The target is a DUF6917 domain-containing protein from Thermotogota.

Target sequence: MKEPYSTGMLKFDPYAKKQPVIGRVVVVLRGRLDNRSLSLIEPHSRALRIGEIHEILMTDEKEAIPGKTVNRVAYIAFVEIVQAGVIVSNDIVRLGDGRQIGRLVGFDETHMPNHQNIVIYSDQLISGEELGLEIGEMIVFEKEG

Starting minibinder sequence: QVEFDEDGGVYRYRGSFETSGGTIEFELRFTKASSDTLPNIRRSVLAFFREELSNLVDPDEFDEAARQIEELFERLRDQ

Structure prediction before any mutation:
């Protein structure tokens, strides 16, 4: 007990292995807006259940974090959740082939209760059709690190 | 200006709408493969159109686009 007593050197594991959350692409989108005024909600996480449909948007705004407004967006896809769990800001977002398409930065609930907007960040603002997404493709949210 | 097509069970909806900031284009591509989730997809797509387009386009253009999307989902349900 005392050997790892340095403050901050030993911590409980605050991130017990988070299971990946997986959505299946059911709609591929193309479109961009420069003035969307999308307000990211303050909470950093959301629990997603199997069968829920959610929208994924991309922004190239580096300031995008929970509580901020983003204006430049590209529309990616609607996904149906096929593996449930919690998605969290800074989750890595990948396609089923392993390619990273962004990092989760927050959520918008403008369309609730119908669906949630999941917002990811990428350096390159491109939409789902331009990414080459296919219907049925998996999108995986997994813990950073 | 709205167009719809079906090819091999894949449905594509394309819209080109005039706004004060210029012409915007949206595309949606989907299949009936998720028929057990089709009502949820319909609801999400209609909410998308309402929130993304209703404030940007002429009301008559929006109403027509919404009607076309509703009609599309009605046909899918009846198949």
């Amino acid at each position: 007990m005392k050997e790892p007593y340095s403050t901050g050197m030993l911590k409980f594991d605050p991130y017990a292995k988070k299971q990946p959350v997986i959505g299946r692409v059911v709609v591929v989108l193309r479109g961009r807006l420069d003035n969307r005024s999308l307000s990211l909600i303050e909470p950093h996480s959301r629990a997603l259940r199997i069968g829920e449909i959610h929208e994924i948007l991309m922004t190239d705004e580096k300031e995008a974090i929970p509580g901020k407004t983003v204006n430049r967006v590209a529309y990616i896809a609607f996904v149906e959740i096929v593996q449930a769990g919690v998605i969290v800001s800074n989750d890595i977002v990948r396609l089923g082939d392993g390619r990273q398409i962004g990092r989760l930065v927050g959520f918008d609930e403008t369309h609730m209760p119908n669906h949630q907007n999941i917002v990811i960040y990428s350096d390159q603002l491109i939409s789902g059709e331009e990414l080459g997404l296919e219907i049925g493709e998996m999108i995986v949210f997994e813990k950073e690190g | 200006q709205v167009e719809f097509d079906e090819d091999g069970g894949v449905y594509r909806y394309r819209g080109s709408f005039e706004t004060s900031g210029g012409t915007i284009e949206f595309e949606l591509r989907f299949t009936k493969a998720s028929s057990d989730t089709l009502p949820n997809i319909r609801r999400s797509v209609l909410a998308f159109f309402r929130e993304e387009l209703s404030n940007l386009v002429d009301p008559d253009e929006f109403d027509e686009a919404a009607r076309q999307i509703e009609e599309l989902f009605e046909r899918l349900r009846d198949q």

All structures and effects described here come from a structural model, so they are plausible predictions that no experiment has checked.

## Variant 1: E25Q + E52D

E25Q + E52D scores about level with the starting design, which remains the running best. On the binder's third strand, Gln25 gives up the salt bridge that Glu25 makes with target Arg30. On its first helix, the shorter Asp52 packs less against target Arg36 and Tyr75, but keeps the salt bridge to the former and the hydrogen bond to the latter, and adds a hydrogen bond to target His111. These changes may be minor, or may offset each other.

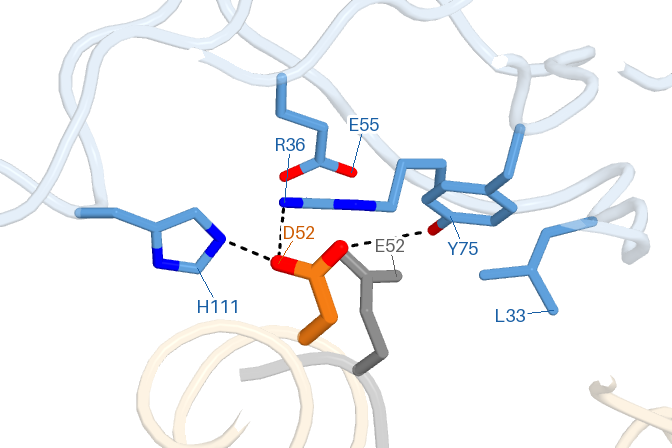
E52D is shown with the old side chain in gray, the new one in orange and target residues, including Arg36, Tyr75 and His111, in blue. Here and below, any dashes link polar atoms that lie close in one sampled model; the text follows the consensus of the predictions, so the two can differ.

## Variant 2: F48Y

F48Y is predicted to bind much more weakly and is dropped. Binder Phe48, on the first helix, rests against target Glu55, Tyr75 and Phe78. With tyrosine there, the model finds no reliable placement for the binder, so the new contacts cannot be read. Tyrosine adds only a hydroxyl, which suggests that this site lacks either the room or a suitable partner for it.

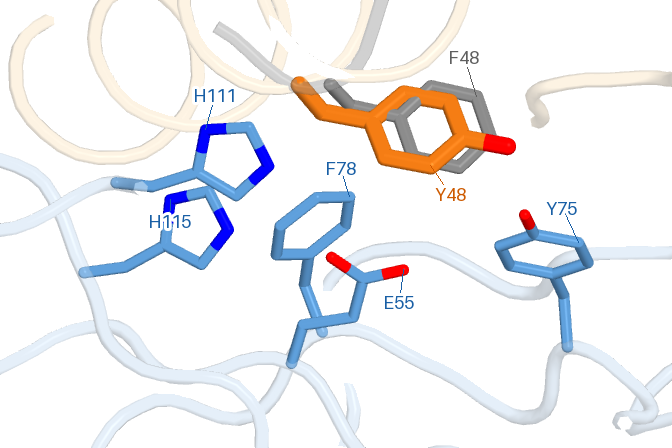
F48Y is shown among target Glu55, Tyr75, Phe78, His111 and His115.

## Variant 3: A33Q

A33Q is predicted to bind more tightly and becomes the running best. Ala33, in the binder loop after the third strand, has no lasting contact with the target, whereas glutamine just reaches target Arg24 and Val26. A longer, neutral side chain can approach an arginine without repulsion and offer it a hydrogen bond acceptor. That may account for the gain, although the contact is light in this model.

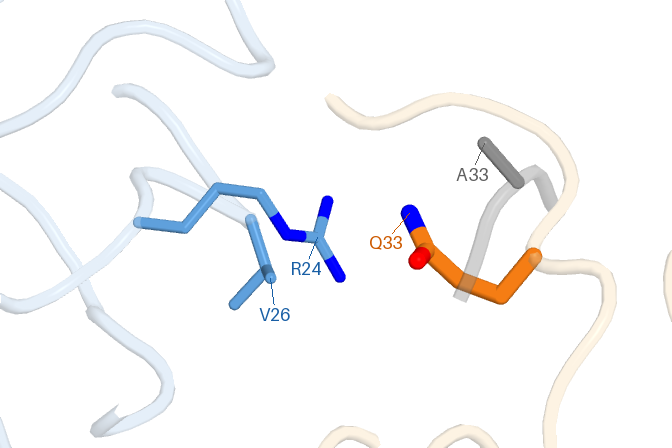
A33Q is shown beside target Arg24 and Val26.

## Variant 4: F26M + F30T

F26M + F30T is superior by the score, and both substitutions are carried forward. On the binder's third strand, Met26 retains the contact with target Tyr75 but loses those that Phe26 has with target Gly31 and Leu33. Binder Thr30 still packs against target Val27 and adds a hydrogen bond to the backbone of target Val26. Binder Ser44 also gains a hydrogen bond to target His115.

Threonine suits a strand, and its hydroxyl can satisfy an exposed backbone group as phenylalanine cannot. Still, the credit cannot be divided between the two substitutions.

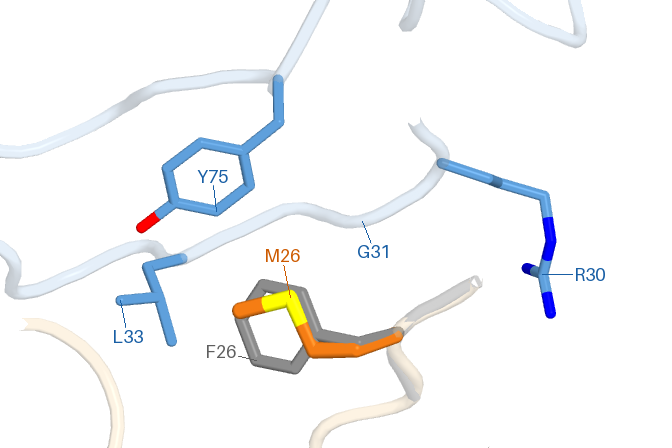
F26M is shown near target Arg30, Gly31, Leu33 and Tyr75.

## Variant 5: R12S + Q33R

With R12S + Q33R, predicted binding is weaker, and neither substitution is kept. Ser12, on the binder's second strand, loses the salt bridge from Arg12 to target Glu129. In the running best, binder Gln33 now hydrogen bonds to target Arg24 and lies against target Val26; arginine trades both contacts for a positive charge close to Arg24. Hydrogen bonds from binder Thr37 to target Glu80 and from binder Ser44 to target His115 also disappear. Either change in charge could contribute.

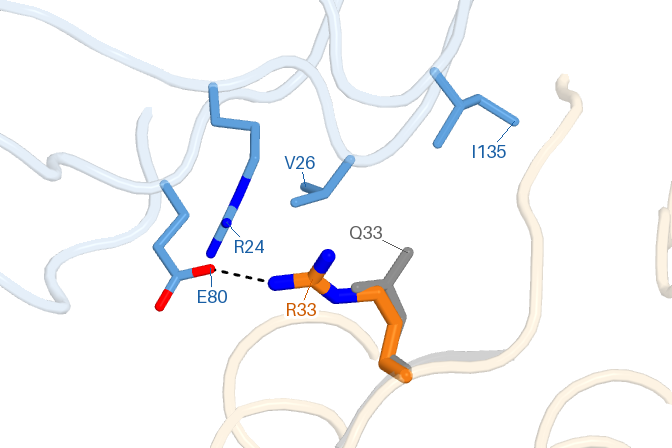
Q33R is shown with target Arg24, Val26, Glu80 and Ile135.

## Variant 6: G15V

G15V is far inferior by the score and is discarded. Neither glycine nor valine at this position on the binder's second strand makes steady contact with the target, yet the salt bridges from binder Arg12 and Arg29 to target Glu129 are lost, as is the packing of binder Glu27 on target Arg30. The effect seems indirect: a branched side chain may disturb the binder's own sheet, which presents those residues.

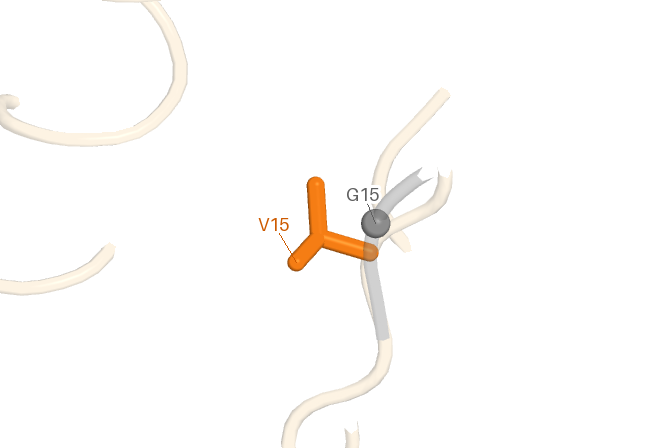
G15V is shown with no target residue close enough to be drawn.

## Variant 7: I41D + R43K

I41D + R43K brings a large fall in predicted binding, so the running best stands. Both positions are on the binder's first helix, where Ile41 packs against target Val26 and Ile53, and Arg43 only grazes target Asn114. The variant yields no dependable model of the complex. Placing a carboxylate against two hydrophobic side chains is the likelier problem, since lysine is a mild replacement for arginine, but the pair does not establish this.

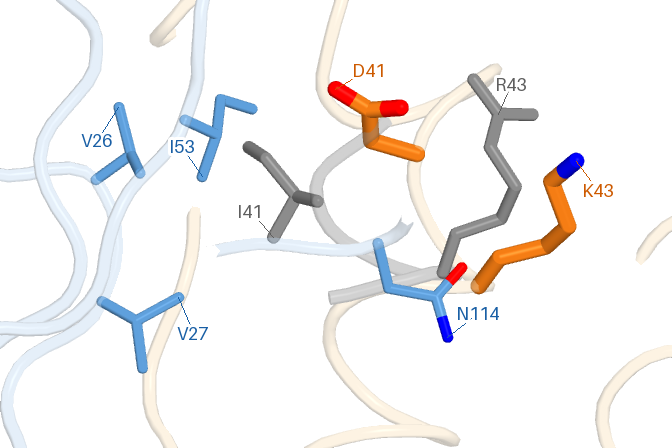
I41D + R43K is shown with target Val26, Val27, Ile53 and Asn114.

## Variant 8: M26L + N40M

M26L + N40M is predicted to bind more tightly and takes over as the running best. Binder Leu26 contacts target Tyr75 just as methionine does. On the first helix, binder Asn40 merely brushes target Gly51 and Ile53, while Met40 packs against Ile53. Binder Leu28 loses its contact with target Leu29. Covering an isoleucine with a flexible hydrophobic side chain is a reasonable source of the gain, though Leu26 may also help.

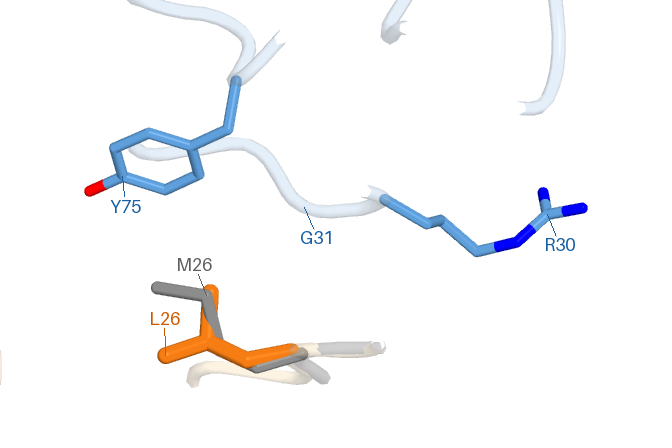
M26L is shown next to target Arg30, Gly31 and Tyr75.

## Variant 9: T31V + E51Q

T31V + E51Q leaves the score essentially unchanged and is not adopted. In the binder loop, Val31 lies against target Ile135 as the similarly shaped threonine does. On the helix, binder Gln51 keeps the contact with target His111 but loses Glu51's contacts with target Thr110 and Arg36, including the salt bridge to the latter. That bridge may be dispensable because binder Glu52 also pairs with Arg36.

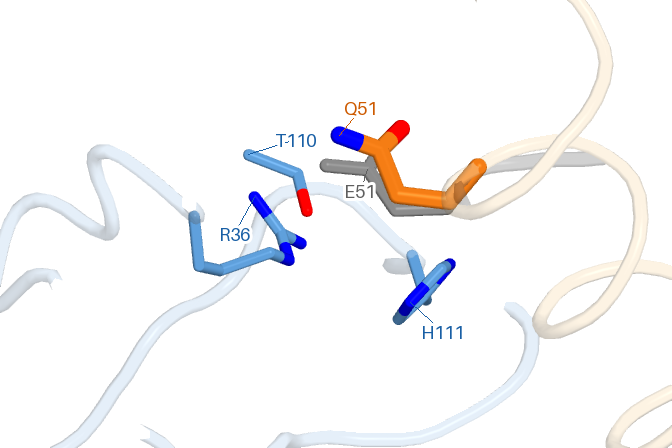
E51Q is shown with target Arg36, Thr110 and His111.

## Variant 10: E27S

E27S is inferior by the score, so glutamate stays. Binder Glu27, on the third strand, engages target Arg30 through a backbone hydrogen bond, side-chain packing and a salt bridge. Serine preserves only the backbone bond. Elsewhere, binder Arg29 gains packing on target Glu129, and binder Glu51 loses contact with target Thr110. The decline suggests that a side chain long enough to lie along Arg30 adds something beyond the strand pairing.

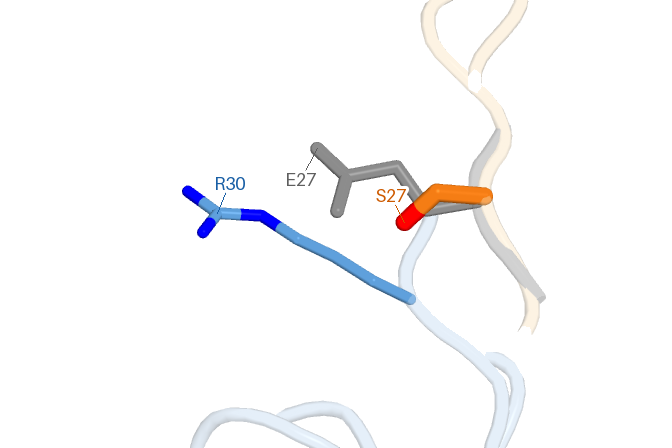
E27S is shown beside target Arg30.

## Variant 11: A47L

A47L makes no appreciable difference to predicted binding, and alanine is retained. Ala47, on the binder helix, touches target His111, and leucine extends that contact to target Asn114. Binder Arg43 and Ser44 also gain contacts with Asn114, and binder Glu25 forms a salt bridge with target Arg30. The added contacts bring no benefit, perhaps because this polar patch offers a leucine little hydrophobic surface.

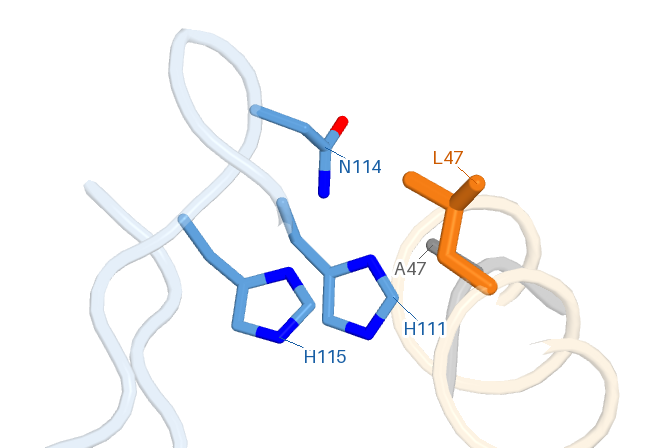
A47L is shown near target His111, Asn114 and His115.

## Variant 12: L28N

For L28N, the model predicts much weaker binding, and the substitution is rejected. Leucine and asparagine both contact target Val27 from the binder's third strand, but asparagine puts a polar amide against a nonpolar surface, where it probably sheds water without compensation. It may also support the binder's fold less well. Although binder Glu25 gains a salt bridge to target Arg30, binder Gln33 loses contact with target Val26, and binder Thr37 loses its hydrogen bond to target Glu80.

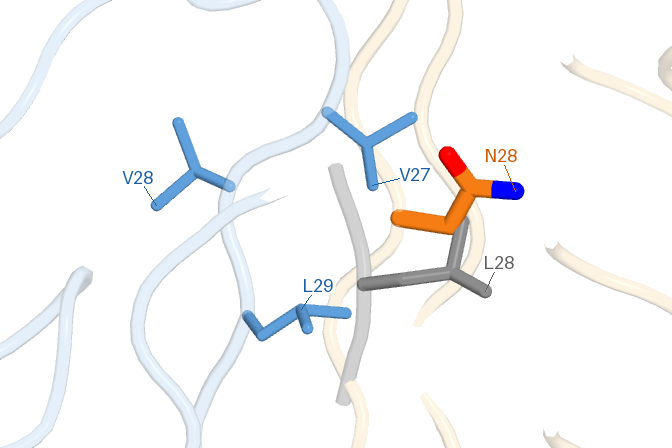
L28N is shown with target Val27, Val28 and Leu29.

## Variant 13: V45L + A47Y

V45L + A47Y scores far below the running best and is set aside. Both substitutions enlarge side chains on the binder helix. Leu45 keeps valine's contact with target Phe78 and also reaches target Val27, while Tyr47 contacts target Asn114 in place of His111. Binder Ser44 no longer packs on target His115, nor binder Glu51 on target Thr110. The extra bulk may shift the helix. Leucine is tolerated at binder position 47, but that does not reveal which substitution is costly here.

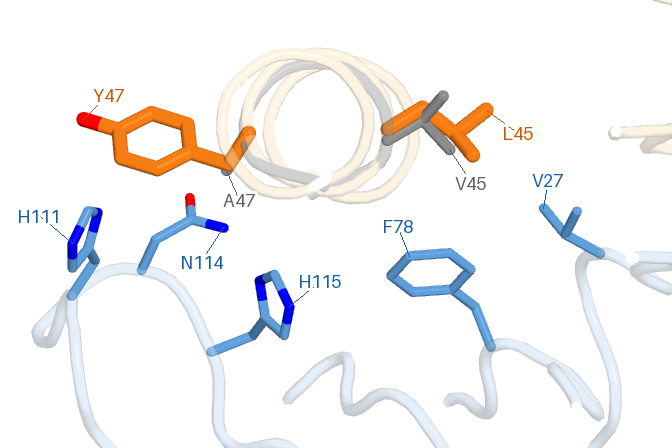
V45L + A47Y is shown with target Val27, Phe78, His111, Asn114 and His115.

## Variant 14: E52D

E52D on its own ties with the running best, which keeps Glu52. Binder Asp52 preserves the packing on target Arg36 and Tyr75, along with the salt bridge and hydrogen bond to them. Its charge sits close to target Glu55, and binder Phe48 picks up a contact with target Leu29. In agreement with variant 1, either acidic side chain appears to serve here.

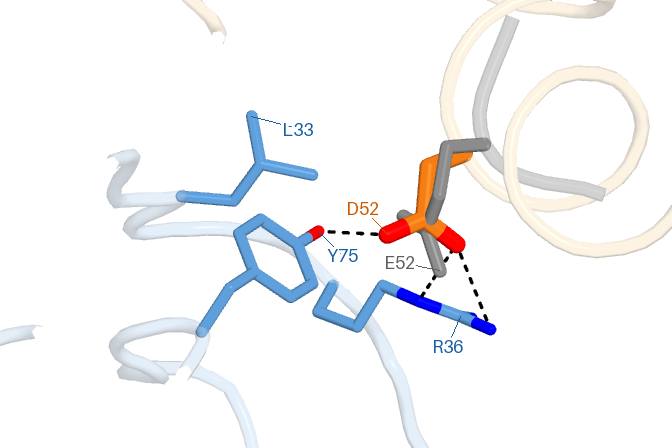
E52D is shown with target Leu33, Arg36 and Tyr75.

## Variant 15: R29Y + F48H

R29Y + F48H is predicted to bind far more weakly and goes no further. On the binder's third strand, Tyr29 keeps the hydrogen bonds to the backbones of target Val28 and Leu133 and adds packing on target Ile135. However, it cannot replace Arg29's salt bridges to target Glu129 and Glu134. Binder His48 retains the contacts of Phe48 and adds a hydrogen bond to target Glu55, but it brings a more polar ring against target Tyr75 and Phe78. Both substitutions are plausible liabilities.

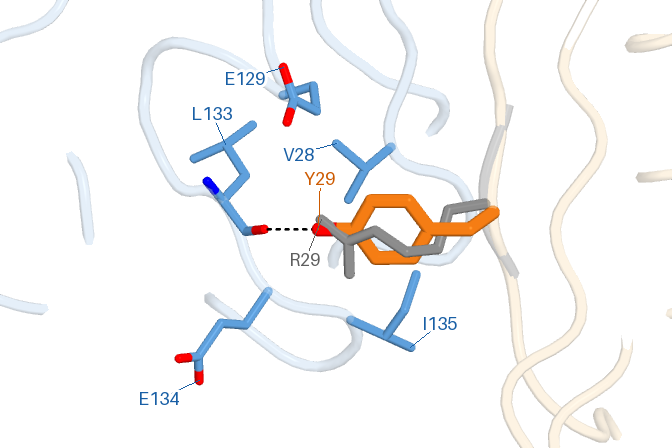
R29Y is shown with target Val28, Glu129, Leu133, Glu134 and Ile135.

## Variant 16: R29Y + Q33R

R29Y + Q33R is markedly inferior by the score and is not kept. Binder Tyr29 again contacts target Val28 and Ile135 while forfeiting the salt bridges to target Glu129 and Glu134. Binder Arg33 again replaces glutamine's contacts with a like charge near target Arg24. Binder Glu25 gains a salt bridge to target Arg30, to no evident benefit. The fall is larger than with R12S + Q33R, hinting that Arg29 matters more to the binder than Arg12, although the backgrounds differ.

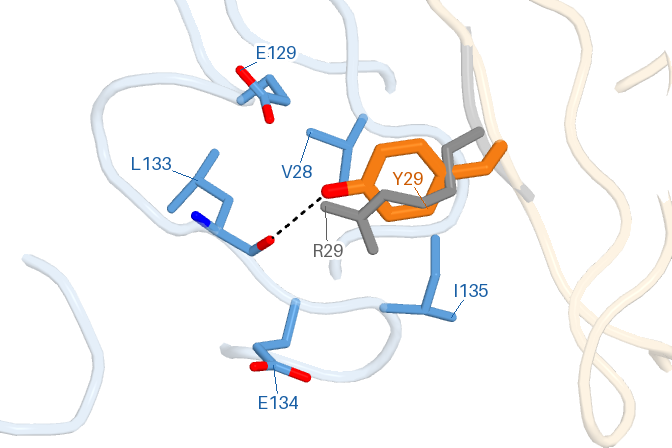
R29Y is shown alongside target Val28, Glu129, Glu134 and Ile135.

## Variant 17: E27R + I41V

Predicted binding holds steady with E27R + I41V, and the running best is unchanged. Binder Arg27 keeps the backbone hydrogen bond and packing with target Arg30, despite their like charges, and forms a salt bridge with target Glu129 instead. Binder Val41 preserves isoleucine's contacts with target Val26 and Ile53. Taken with E27S, this suggests that binder position 27 needs a long side chain with a charged partner more than it needs a particular charge.

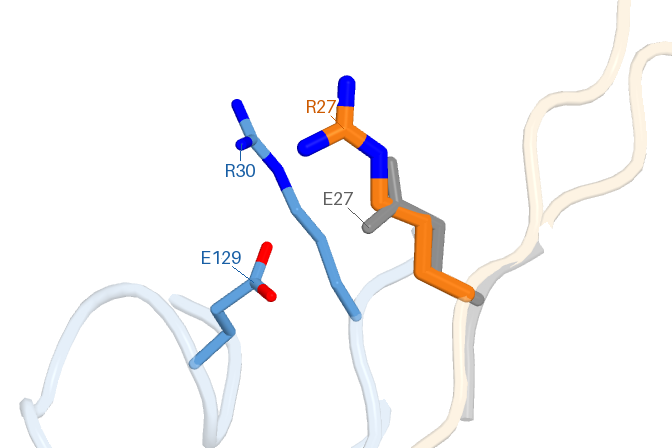
E27R is shown with target Arg30 and Glu129.

## Variant 18: R29Y + R43L

R29Y + R43L lowers the score sharply, and both arginines stay. Binder Tyr29 packs on target Val28 and Glu129 and keeps its hydrogen bonds to the target backbone, but both salt bridges are gone. On the helix, binder Leu43 loses only Arg43's faint contact with target Asn114. R29Y has now done poorly with three different partners, making the loss of its positive charge a likely common cause, though it is never tested alone.

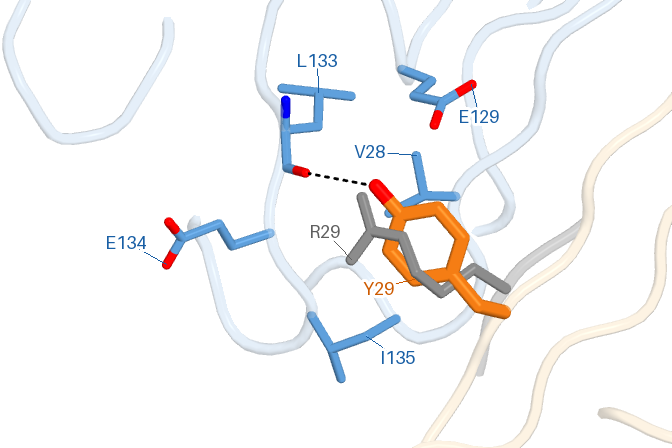
R29Y is shown near target Val28, Glu129, Leu133 and Glu134.

## Variant 19: E27S + Q33R

E27S + Q33R is predicted to bind more weakly and is passed over. Binder Ser27 again holds target Arg30 by the backbone alone. Binder Arg33 this time keeps the contact with target Val26 and reaches target Glu80 for a salt bridge, but it remains near the positive charge of target Arg24, and binder Thr37 loses its hydrogen bond to Glu80. E27S alone causes a broadly similar decline, so the contribution of Arg33 is unclear.

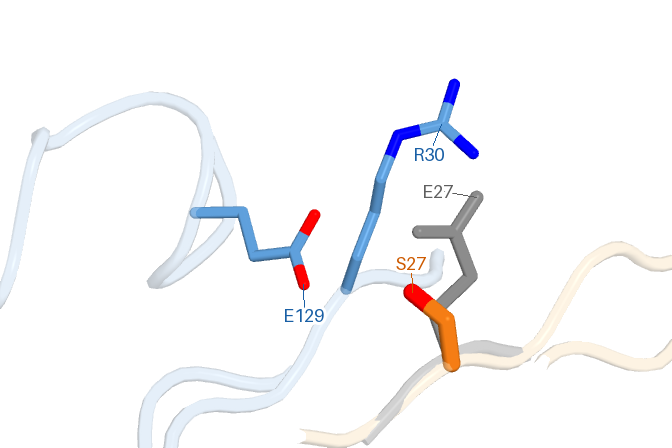
E27S is shown with target Arg30 and Glu129.

## The resulting design

The best design overall is variant 8, which differs from the start by F26L + F30T + A33Q + N40M. It is far superior to the starting design by the score, and its interface is modelled with confidence.

Final sequence: QVEFDEDGGVYRYRGSFETSGGTIELELRTTKQSSDTLPMIRRSVLAFFREELSNLVDPDEFDEAARQIEELFERLRDQ

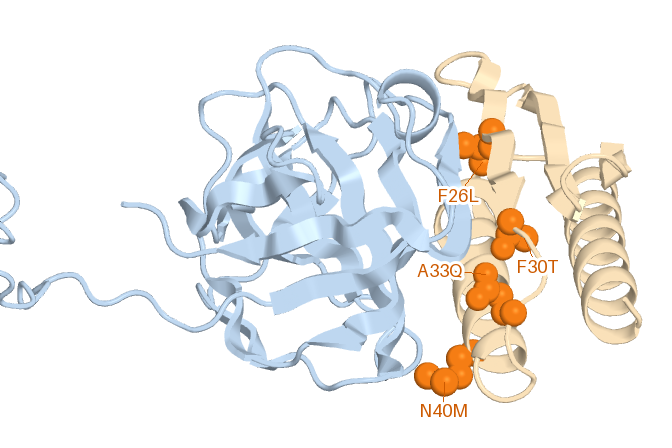
The whole final complex is shown with the target in pale blue, the binder in pale orange and the side chains that differ from the start as orange spheres.

## What this target wants from a binder

The predictions favor a strand that pairs with the target backbone at Val28 and Arg30, together with a helix that covers target Ile53, Tyr75 and Phe78.

On the binder strand, they favor a hydrophobic Leu28 against target Val27, and Arg29 reaching target Glu129 and Glu134. Position 27 does best with a long, charged side chain along target Arg30. Leu26 against target Tyr75 and Thr30 bonded to the target backbone each belong to a beneficial pair of substitutions. In the following loop, a neutral Gln33 beside target Arg24 is the one gain traced to a single substitution.

On the binder helix, the predictions favor Phe48 against target Tyr75 and Phe78, with hydrophobic support from Met40, isoleucine or valine at 41, and Val45. Either acidic residue at 52 can engage target Arg36 and Tyr75, while the charges at binder positions 25 and 51 appear less important.

The clearest things to avoid in the binder are tyrosine at 48, asparagine at 28, serine at 27 and valine in place of Gly15, even though that glycine lies away from the target. Evidence from combined substitutions also argues against tyrosine at 29, aspartate at 41, histidine at 48, arginine at 33 and the bulky pairing of Leu45 with Tyr47.